The target was a bacterial DnaA N-terminal domain-containing protein.

Target sequence: MSESITLNLPYDLADSEWAKVTAVYESMGDWVPGQAVACWFGPLDSSNFVAASVEPSGLLLEGNVDPLLFRGWVTKLCAKLTLALGREVYDAEV

Starting nanobody, numbered sequentially along the chain: EVQLVESGGGLVQPGGSLTLSCAASGFTSGPVFMAWYRQAPGKKRELVAGIRITGRINYADSVKGRFTISRDNAKNSVYLQMNSLRAEDTAVYYCAAEEYDIVTGRPYFYWGQGTLVTVSS

The predicted pose of the binder on its target:
């Protein structure tokens, strides 16, 4: 069950903005510490995980999880990031 | 200091092949994403191919079936095999990499200096 979405966050945010993003990441529940990237639900490369990374097109969220779980989780993430950053965060792709 | 060094660019005829290599060094935790981008004169830099530490690969539609990205995690190296080259593939090709600071959660994104690929008869 491979899922992905790209959010409209620039990859070159200031350090203070990244600190807010990281705080949101840890607040999402099912946070998995100590991974090579931000991860939830399970370790990177496990049968059930979500991971976040950045690229010039935006913040990539990818996972091997139930599609309904992924959609609900991403909706929550977007809402928390919007509040924390004071700017609207949503799916950057059409 | 993170360094990305591209090689393998050059002049090639249409229909020809090239292999680009990118040697990466200086990471603290290791790159979680490595990719090739390209920029033609007067155009924006665009993703050509990317490979994530998870093994997920993305290609630009314009190169699918012609280009192949591969990664050697032990060497922190990424390769781009370019086949069936066309004039429209003429560009400076940049290696890129992302490293995640596992202590702070902050991502860092790095660029190489670029290698020129010219496809001309």
């Amino acid at each position: 069950m491979s899922e992905s979405i790209t959010l409209n966050l620039p990859y070159d945010l200031a350090d203070s903005e990244w600190a807010k993003v990281t705080a949101v990441y840890e607040s999402m529940g099912d946070w998995v510490p100590g991974q090579a990237v931000a991860c939830w639900f399970g370790p990177l490369d496990s049968s059930n995980f979500v991971a976040a990374s950045v690229e010039p097109s935006g913040l990539l969220l990818e996972g091997n999880v139930d599609p309904l779980l992924f959609r609900g989780w991403v909706t929550k993430l977007c809402a928390k990031l919007t509040l924390a950053l004071g700017r609207e965060v949503y799916d950057a792709e059409v | 200091e993170v360094q990305l060094v591209e090689s393998g660019g050059g002049l090639v005829q249409p229909g020809g092949s090239l292999t680009l290599s990118c040697a990466a060094s200086g990471f603290t935790s290791g790159p979680v994403f490595m990719a090739w981008y390209r920029q033609a004169p007067g155009k924006k830099r665009e993703l050509v191919a990317g490979i994530r530490i998870t093994g997920r690969i993305n290609y630009a539609d314009s190169v699918k079936g012609r280009f192949t990205i591969s990664r050697d995690n032990a060497k922190n190296s990424v390769y781009l095999q370019m086949n069936s080259l066309r004039a429209e593939d003429t560009a400076v090709y940049y290696c890129a990499a992302e490293e995640y600071d596992i202590v702070t959660g902050r991502p860092y994104f790095y660029w190489g200096q670029g290698t020129l690929v010219t496809v001309s008869s």

Every structure and binding outcome described here was computed rather than measured.

The first candidate made two substitutions in the binder's CDR3 loop, Ile102→Pro and Gly105→Thr. Ile102 had only brushed target Gln35, and Gly105 had grazed target Thr22. Against the target, this form was predicted to perform better than the starting design, and it became the reference for comparison and further substitutions. Pro102 kept no lasting contact, while Thr105 lightly touched both target residues. Binder Arg52 traded a hydrogen bond to target Ser53 for contacts with Leu44 and Asp45. Proline and threonine may have stiffened the loop, though neither could be credited alone.

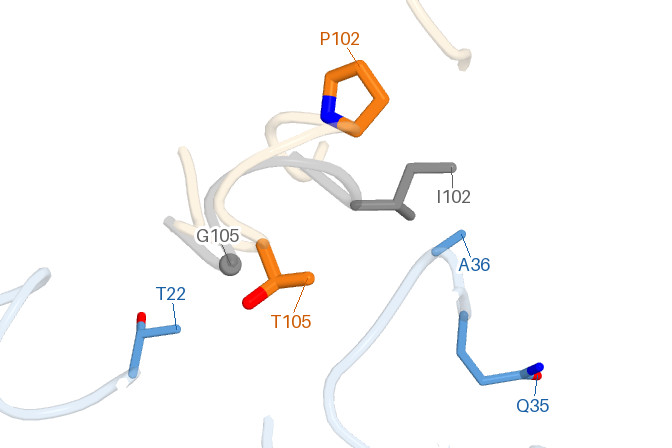
Ile102→Pro and Gly105→Thr near target Thr22, Gln35 and Ala36, with old side chains gray, new ones orange and target residues blue. The close-ups each come from a single predicted structure, whose polar contacts are dashed; the text counts only contacts that most of the models share.

Next came Val32→Met in CDR1 with Pro107→Trp in CDR3. Val32 had rested on target Ala36 and Val37, and Pro107 on Trp18 and Val54. Predicted affinity turned out essentially unchanged, so the reference stayed. The binder shifted, with Met32 meeting target Val37, Ala51 and Ser53, and Trp107 spreading across a patch that included Trp18, Tyr25 and Ala38. Lost contacts with target Leu44 and Asp45 may have offset the extra packing.

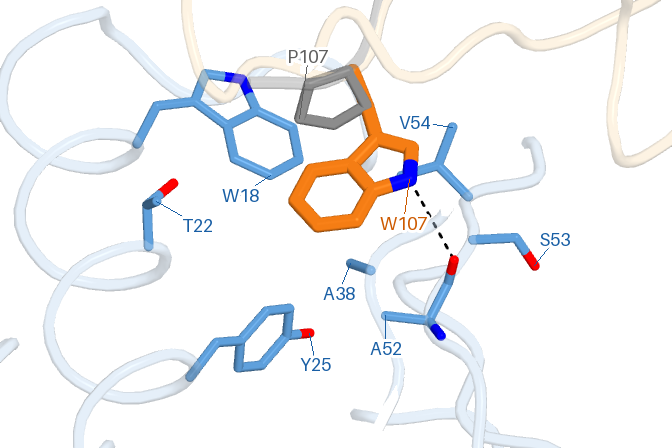
Pro107→Trp among target residues including Trp18, Tyr25, Ala38 and Val54.

Tyr100→Trp changed a CDR3 residue that lay against target Ala36 and Val37 and hydrogen-bonded to the backbone of Ala52. This variant's computed affinity came out far ahead, making it the new reference. Trp100 kept both packing partners and added target Tyr25, Trp31 and Ala38. The binder moved too, and its Arg52 now engaged target Ser53 and Glu55. The larger indole ring probably filled this aromatic, nonpolar patch well enough to outweigh the lost hydrogen bond.

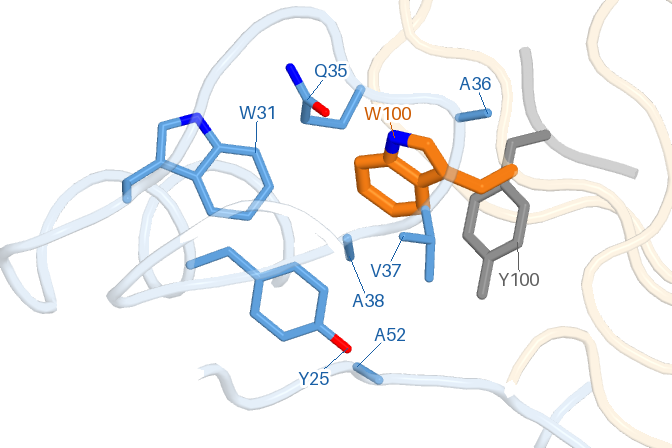
Tyr100→Trp with target Tyr25, Trp31, Ala36, Val37 and Ala38.

Arg106→Lys altered the CDR3 residue that formed a salt bridge with target Asp15 and leaned on Trp18, both in a helical region. Modelled binding worsened, and arginine stayed. Lysine kept both interactions, so the contacts alone did not explain the drop. Arginine's flat guanidinium group may simply have suited the neighbouring ring and carboxylate better than a compact amine did.

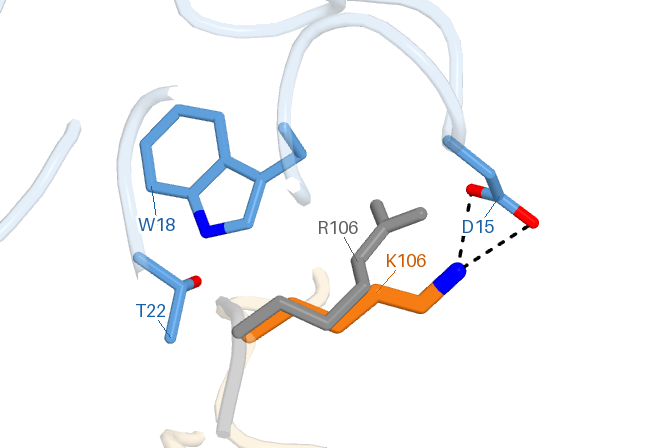
Arg106→Lys beside target Asp15, Trp18 and Thr22.

Pro107→Trp was then tried alone, replacing the proline that sat against target Trp18 and Val54. This form was predicted to perform far worse than the reference, and it could not be placed reliably on the target. Earlier, Trp107 had reached target Tyr25 and Ala38, which binder Trp100 now occupied. The two tryptophans plausibly competed for one space, although the earlier candidate had also carried Met32.

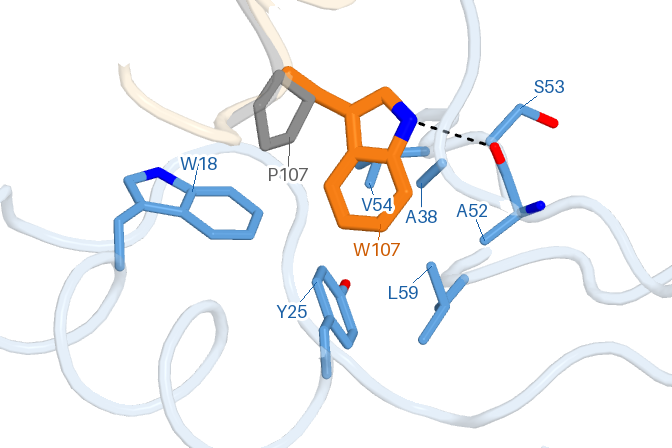
Pro107→Trp with target Trp18, Tyr25, Ala38, Val54 and Leu59.

Another candidate combined Thr54→Val in CDR2 with Glu98→Gln in CDR3. Thr54 had hydrogen-bonded to target Glu62, while Glu98 lay along target Ser53 and Val54, bonding to the latter's backbone. Expected affinity turned out much lower. The new valine touched target Phe49 and Glu62 but had no hydroxyl to offer. Gln98 kept the backbone bond, yet binder Trp100 lost target Tyr25 and Trp31. Either substitution could have been responsible.

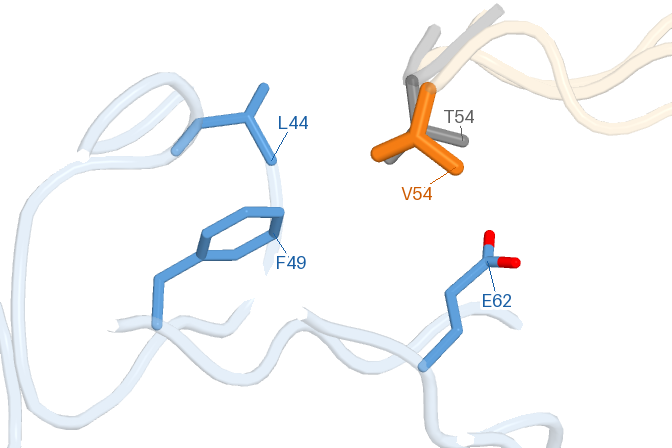
Thr54→Val near target Leu44, Phe49 and Glu62.

Ile53→Val trimmed a CDR2 side chain that touched target Leu44. Set against the reference, its predicted affinity came out about even, and it was not carried forward. Valine still reached Leu44, suggesting that either branched, nonpolar residue could serve. Binder Arg56 lost its salt bridge to target Glu62 at no evident cost.

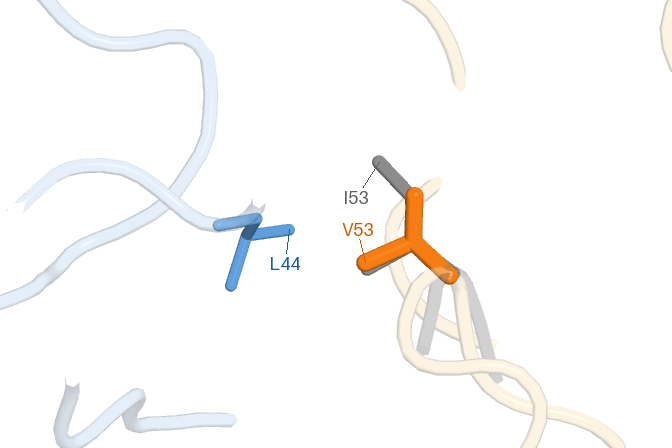
Ile53→Val next to target Leu44.

Glu98→Leu replaced the glutamate lying along the target strand at Ser53 and Val54. The computed verdict was sharply worsened binding, with no dependable bound arrangement to inspect. Leucine's side chain cannot hydrogen-bond, and its branched, greasy bulk may have been a poor match for the strand's exposed polar backbone.

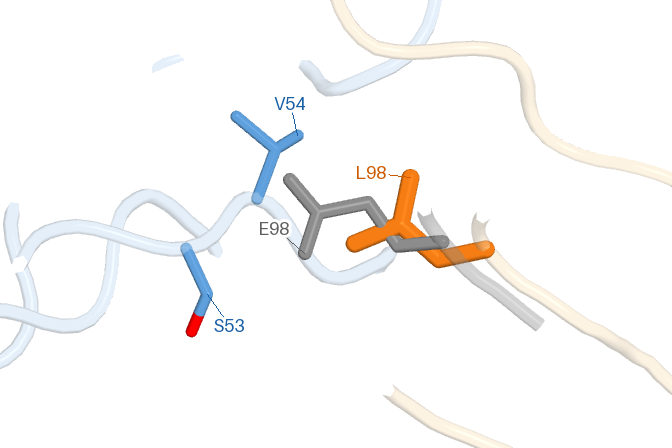
Glu98→Leu alongside target Ser53 and Val54.

Thr54→His put a ring in place of the binder threonine that bonded to target Glu62. In the predictions, this form performed worse than the reference. Histidine kept that hydrogen bond and reached target Met1, Leu44 and Asp45, but binder Ile53 lost Leu44 and binder Ser29 lost target Ala36. The larger residue seemed to gain contacts at the expense of others.

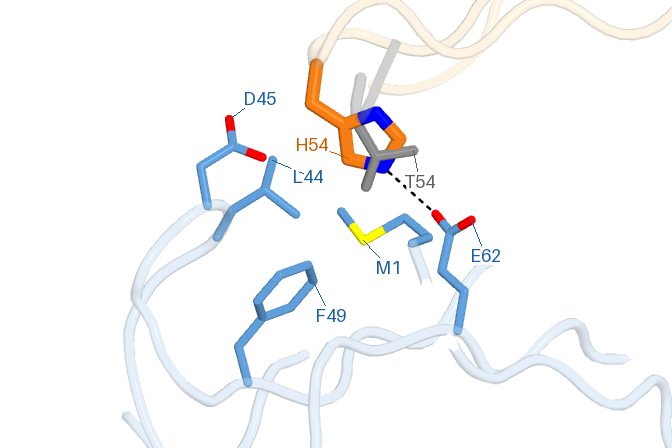
Thr54→His with target Met1, Leu44, Asp45 and Glu62.

Arg106→Tyr and Pro107→Thr together changed two CDR3 residues that shared target Trp18 and also contacted Asp15 and Val54, respectively. Modelled affinity turned out far lower, and no trustworthy complex emerged. Tyrosine could not supply the salt bridge, and threonine lacked proline's backbone constraint. Either loss, or both, may have mattered.

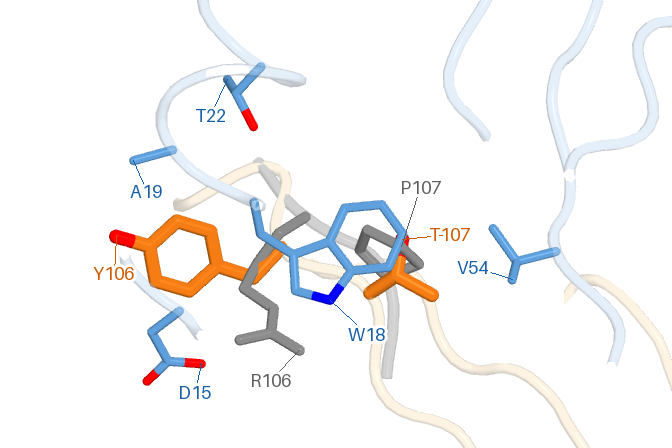
Arg106→Tyr and Pro107→Thr near target Asp15, Trp18 and Val54.

The next candidate paired Phe33→Tyr, at a CDR1 position touching target Glu55, with Glu98→Ser, beside target Ser53 and Val54. Its computed affinity came out level with the reference, which was retained. Tyr33 still met Glu55, while Ser98 lost the backbone hydrogen bond and only skimmed the strand. Binder Ile53 picked up target Val37 and Ala51. Glutamate's charge and hydrogen bond therefore appeared dispensable, at least with a small polar replacement and Tyr33 present.

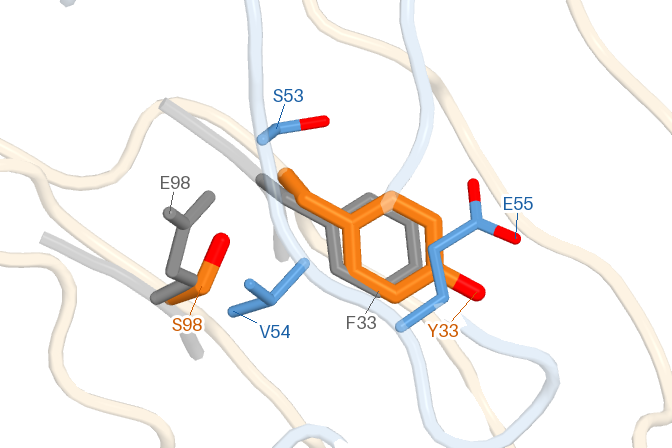
Phe33→Tyr and Glu98→Ser along target Ser53, Val54 and Glu55.

Trp100→Leu exchanged the binder ring nestled among target Tyr25, Trp31, Ala36, Val37 and Ala38 for an aliphatic side chain. Predicted binding worsened greatly, and the binder's placement became uncertain. Being hydrophobic was apparently not enough here. Together with the tyrosine comparison, this suggested that the patch favored a broad aromatic surface.

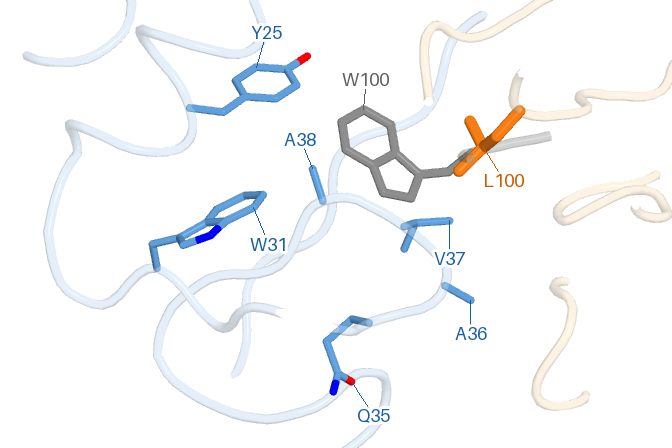
Trp100→Leu among target Tyr25, Trp31, Ala36, Val37 and Ala38.

Glu98→Leu returned alongside Thr105→Leu. Glu98 had bonded to the backbone of target Val54, and Thr105 had used its own backbone to bond to target Thr22. This form was expected to perform far worse than the reference, and it yielded no convincing bound structure. Since Leu98 alone had already caused a large drop, the result said little about position 105.

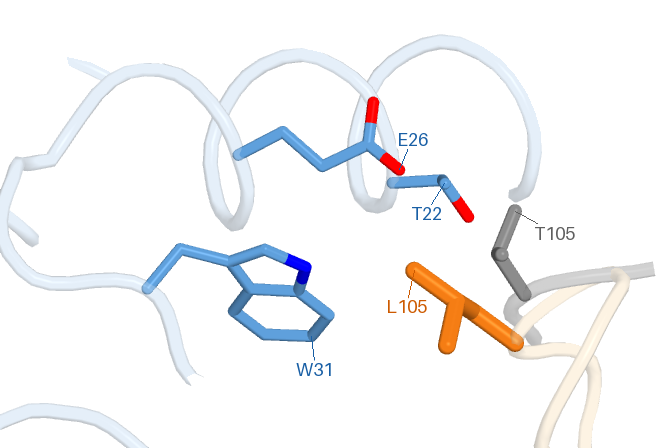
Thr105→Leu near target Thr22, Glu26 and Trp31.

Arg52→Tyr in CDR2 was combined with Glu98→Met. Arg52 had hydrogen-bonded to target Ser53, paired with Glu55 and touched Leu60, while Glu98 lay against Ser53 and Val54. Predicted affinity turned out much lower. Tyr52 kept Leu60 but offered Glu55 a hydrogen bond in place of a salt bridge, and Met98 kept the packing without the backbone bond. Weaker polar pairing was a plausible cause, though the two effects could not be separated.

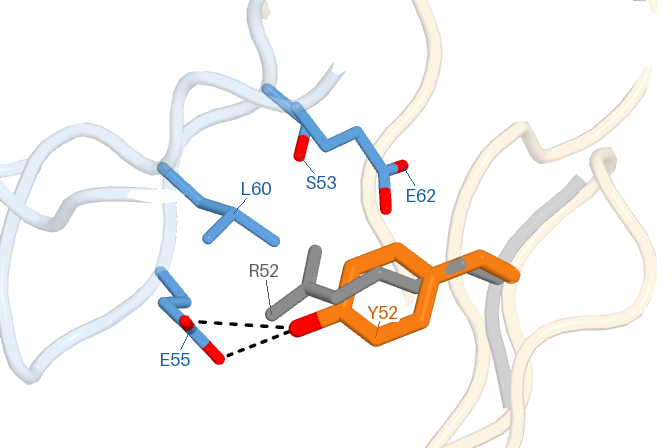
Arg52→Tyr with target Ser53, Glu55, Leu60 and Glu62.

Val32→Ala shortened the CDR1 side chain resting on target Val37. Its modelled affinity came out behind the reference. Alanine made only glancing contact with Val37, and nothing else in the interface changed appreciably, so it may have given up packing without gaining anything in return.

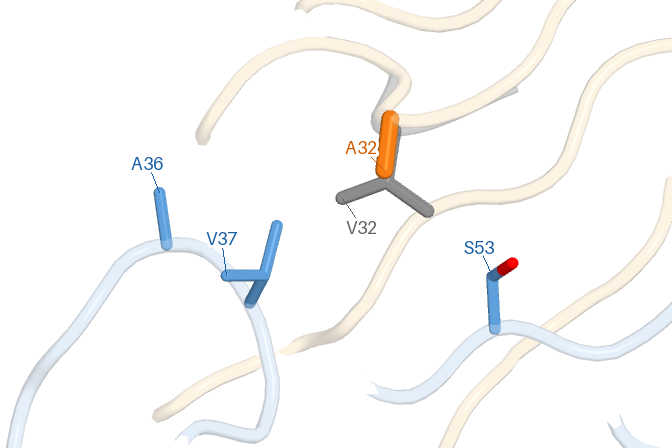
Val32→Ala near target Ala36, Val37 and Ser53.

Phe109→His changed a CDR3 ring that contacted target Tyr11, Glu55 and Pro56. Computed binding held steady, and the reference kept phenylalanine. Histidine stayed on Tyr11 and exchanged the other two partners for target Val54, including a hydrogen bond to its backbone. The new polar contact may have roughly balanced the lost packing.

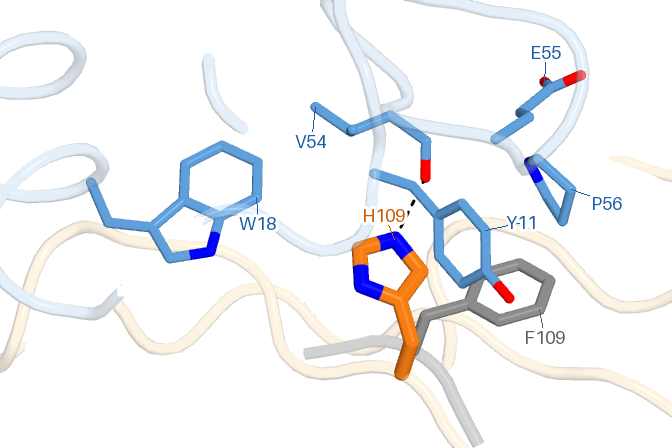
Phe109→His with target Tyr11, Val54, Glu55 and Pro56.

Arg52→Lys and Arg56→Gln replaced both CDR2 arginines. Arg52 had engaged target Ser53, Glu55 and Leu60, while Arg56 bonded to Ser4 and paired with Glu62. This form was predicted to perform far worse than the reference. Lys52 turned to Glu62, which Gln56 scarcely reached, leaving Glu55 without that salt bridge. Reduced positive charge and reach across this acidic surface probably contributed, but neither substitution was tested alone.

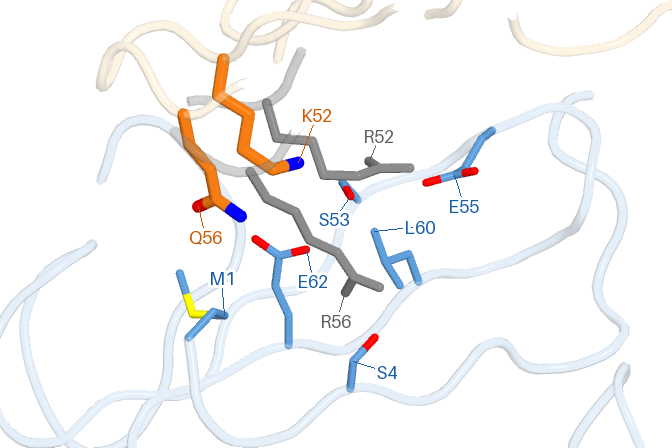
Arg52→Lys and Arg56→Gln near target Ser4, Ser53, Glu55 and Glu62.

Val32→Gly removed the binder side chain that touched target Val37. Predicted affinity turned out higher, and this candidate became the reference. Gly32 had no persistent contact of its own. Binder Ile53 moved from target Leu44 to Ala51 and Ser53, and binder Arg52 gained packing against Glu62 while losing its bond to Ser53. Binder Arg56 also lost its salt bridge. Because alanine had done worse, smaller size alone was no explanation. Glycine's unusual backbone freedom may have let the neighbouring loops settle differently.

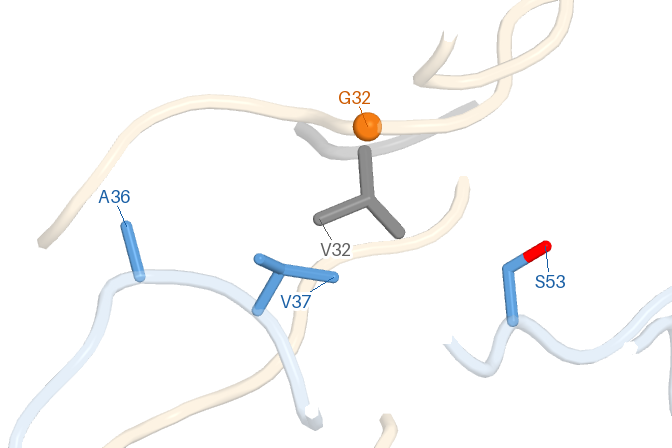
Val32→Gly near target Ala36, Val37 and Ser53.

That candidate was the best overall. It carried Val32→Gly, Tyr100→Trp, Ile102→Pro and Gly105→Thr, and was predicted to bind far better than the start, through a confidently modelled interface.

Final sequence: EVQLVESGGGLVQPGGSLTLSCAASGFTSGPGFMAWYRQAPGKKRELVAGIRITGRINYADSVKGRFTISRDNAKNSVYLQMNSLRAEDTAVYYCAAEEWDPVTTRPYFYWGQGTLVTVSS

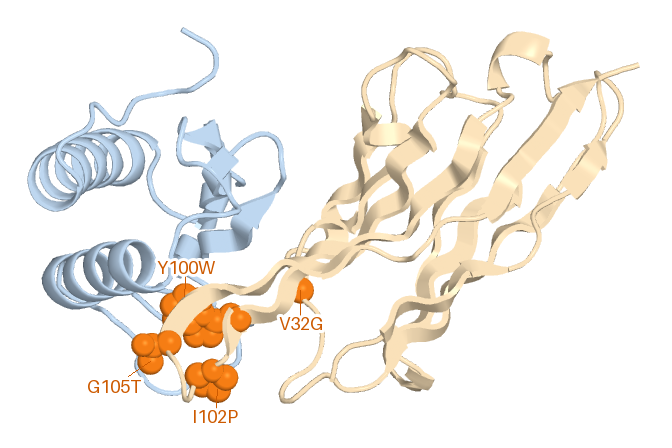
The whole final complex, with the target pale blue, the binder pale orange and side chains that differ from the start as orange spheres.

Above all, the predictions favored tryptophan at binder position 100, covering target Tyr25, Trp31 and Ala36 through Ala38. Nearby, they favored Arg106 against target Asp15 and Trp18, with a compact Pro107 beside it. In CDR2, the preferred set was Arg52 paired with target Glu55, a small hydrogen-bonding Thr54 facing Glu62, and a branched nonpolar residue at 53. Arg56 stayed too, though its salt bridge seemed optional. The binder's aromatic Phe33, Tyr37, Phe109 and Trp111 covered target Tyr11, Glu55 and Pro56, with histidine tolerated at 109.

The models also favored residues that probably shaped the binder's loops: glycine at 32, and Pro102 together with Thr105. Position 98 suited glutamate, or serine when accompanied by Tyr33. The predictions argued against leucine at 98 or 100, alanine at 32, histidine at 54, lysine at 106, replacing both CDR2 arginines, and adding a tryptophan at 107 once Trp100 was in place.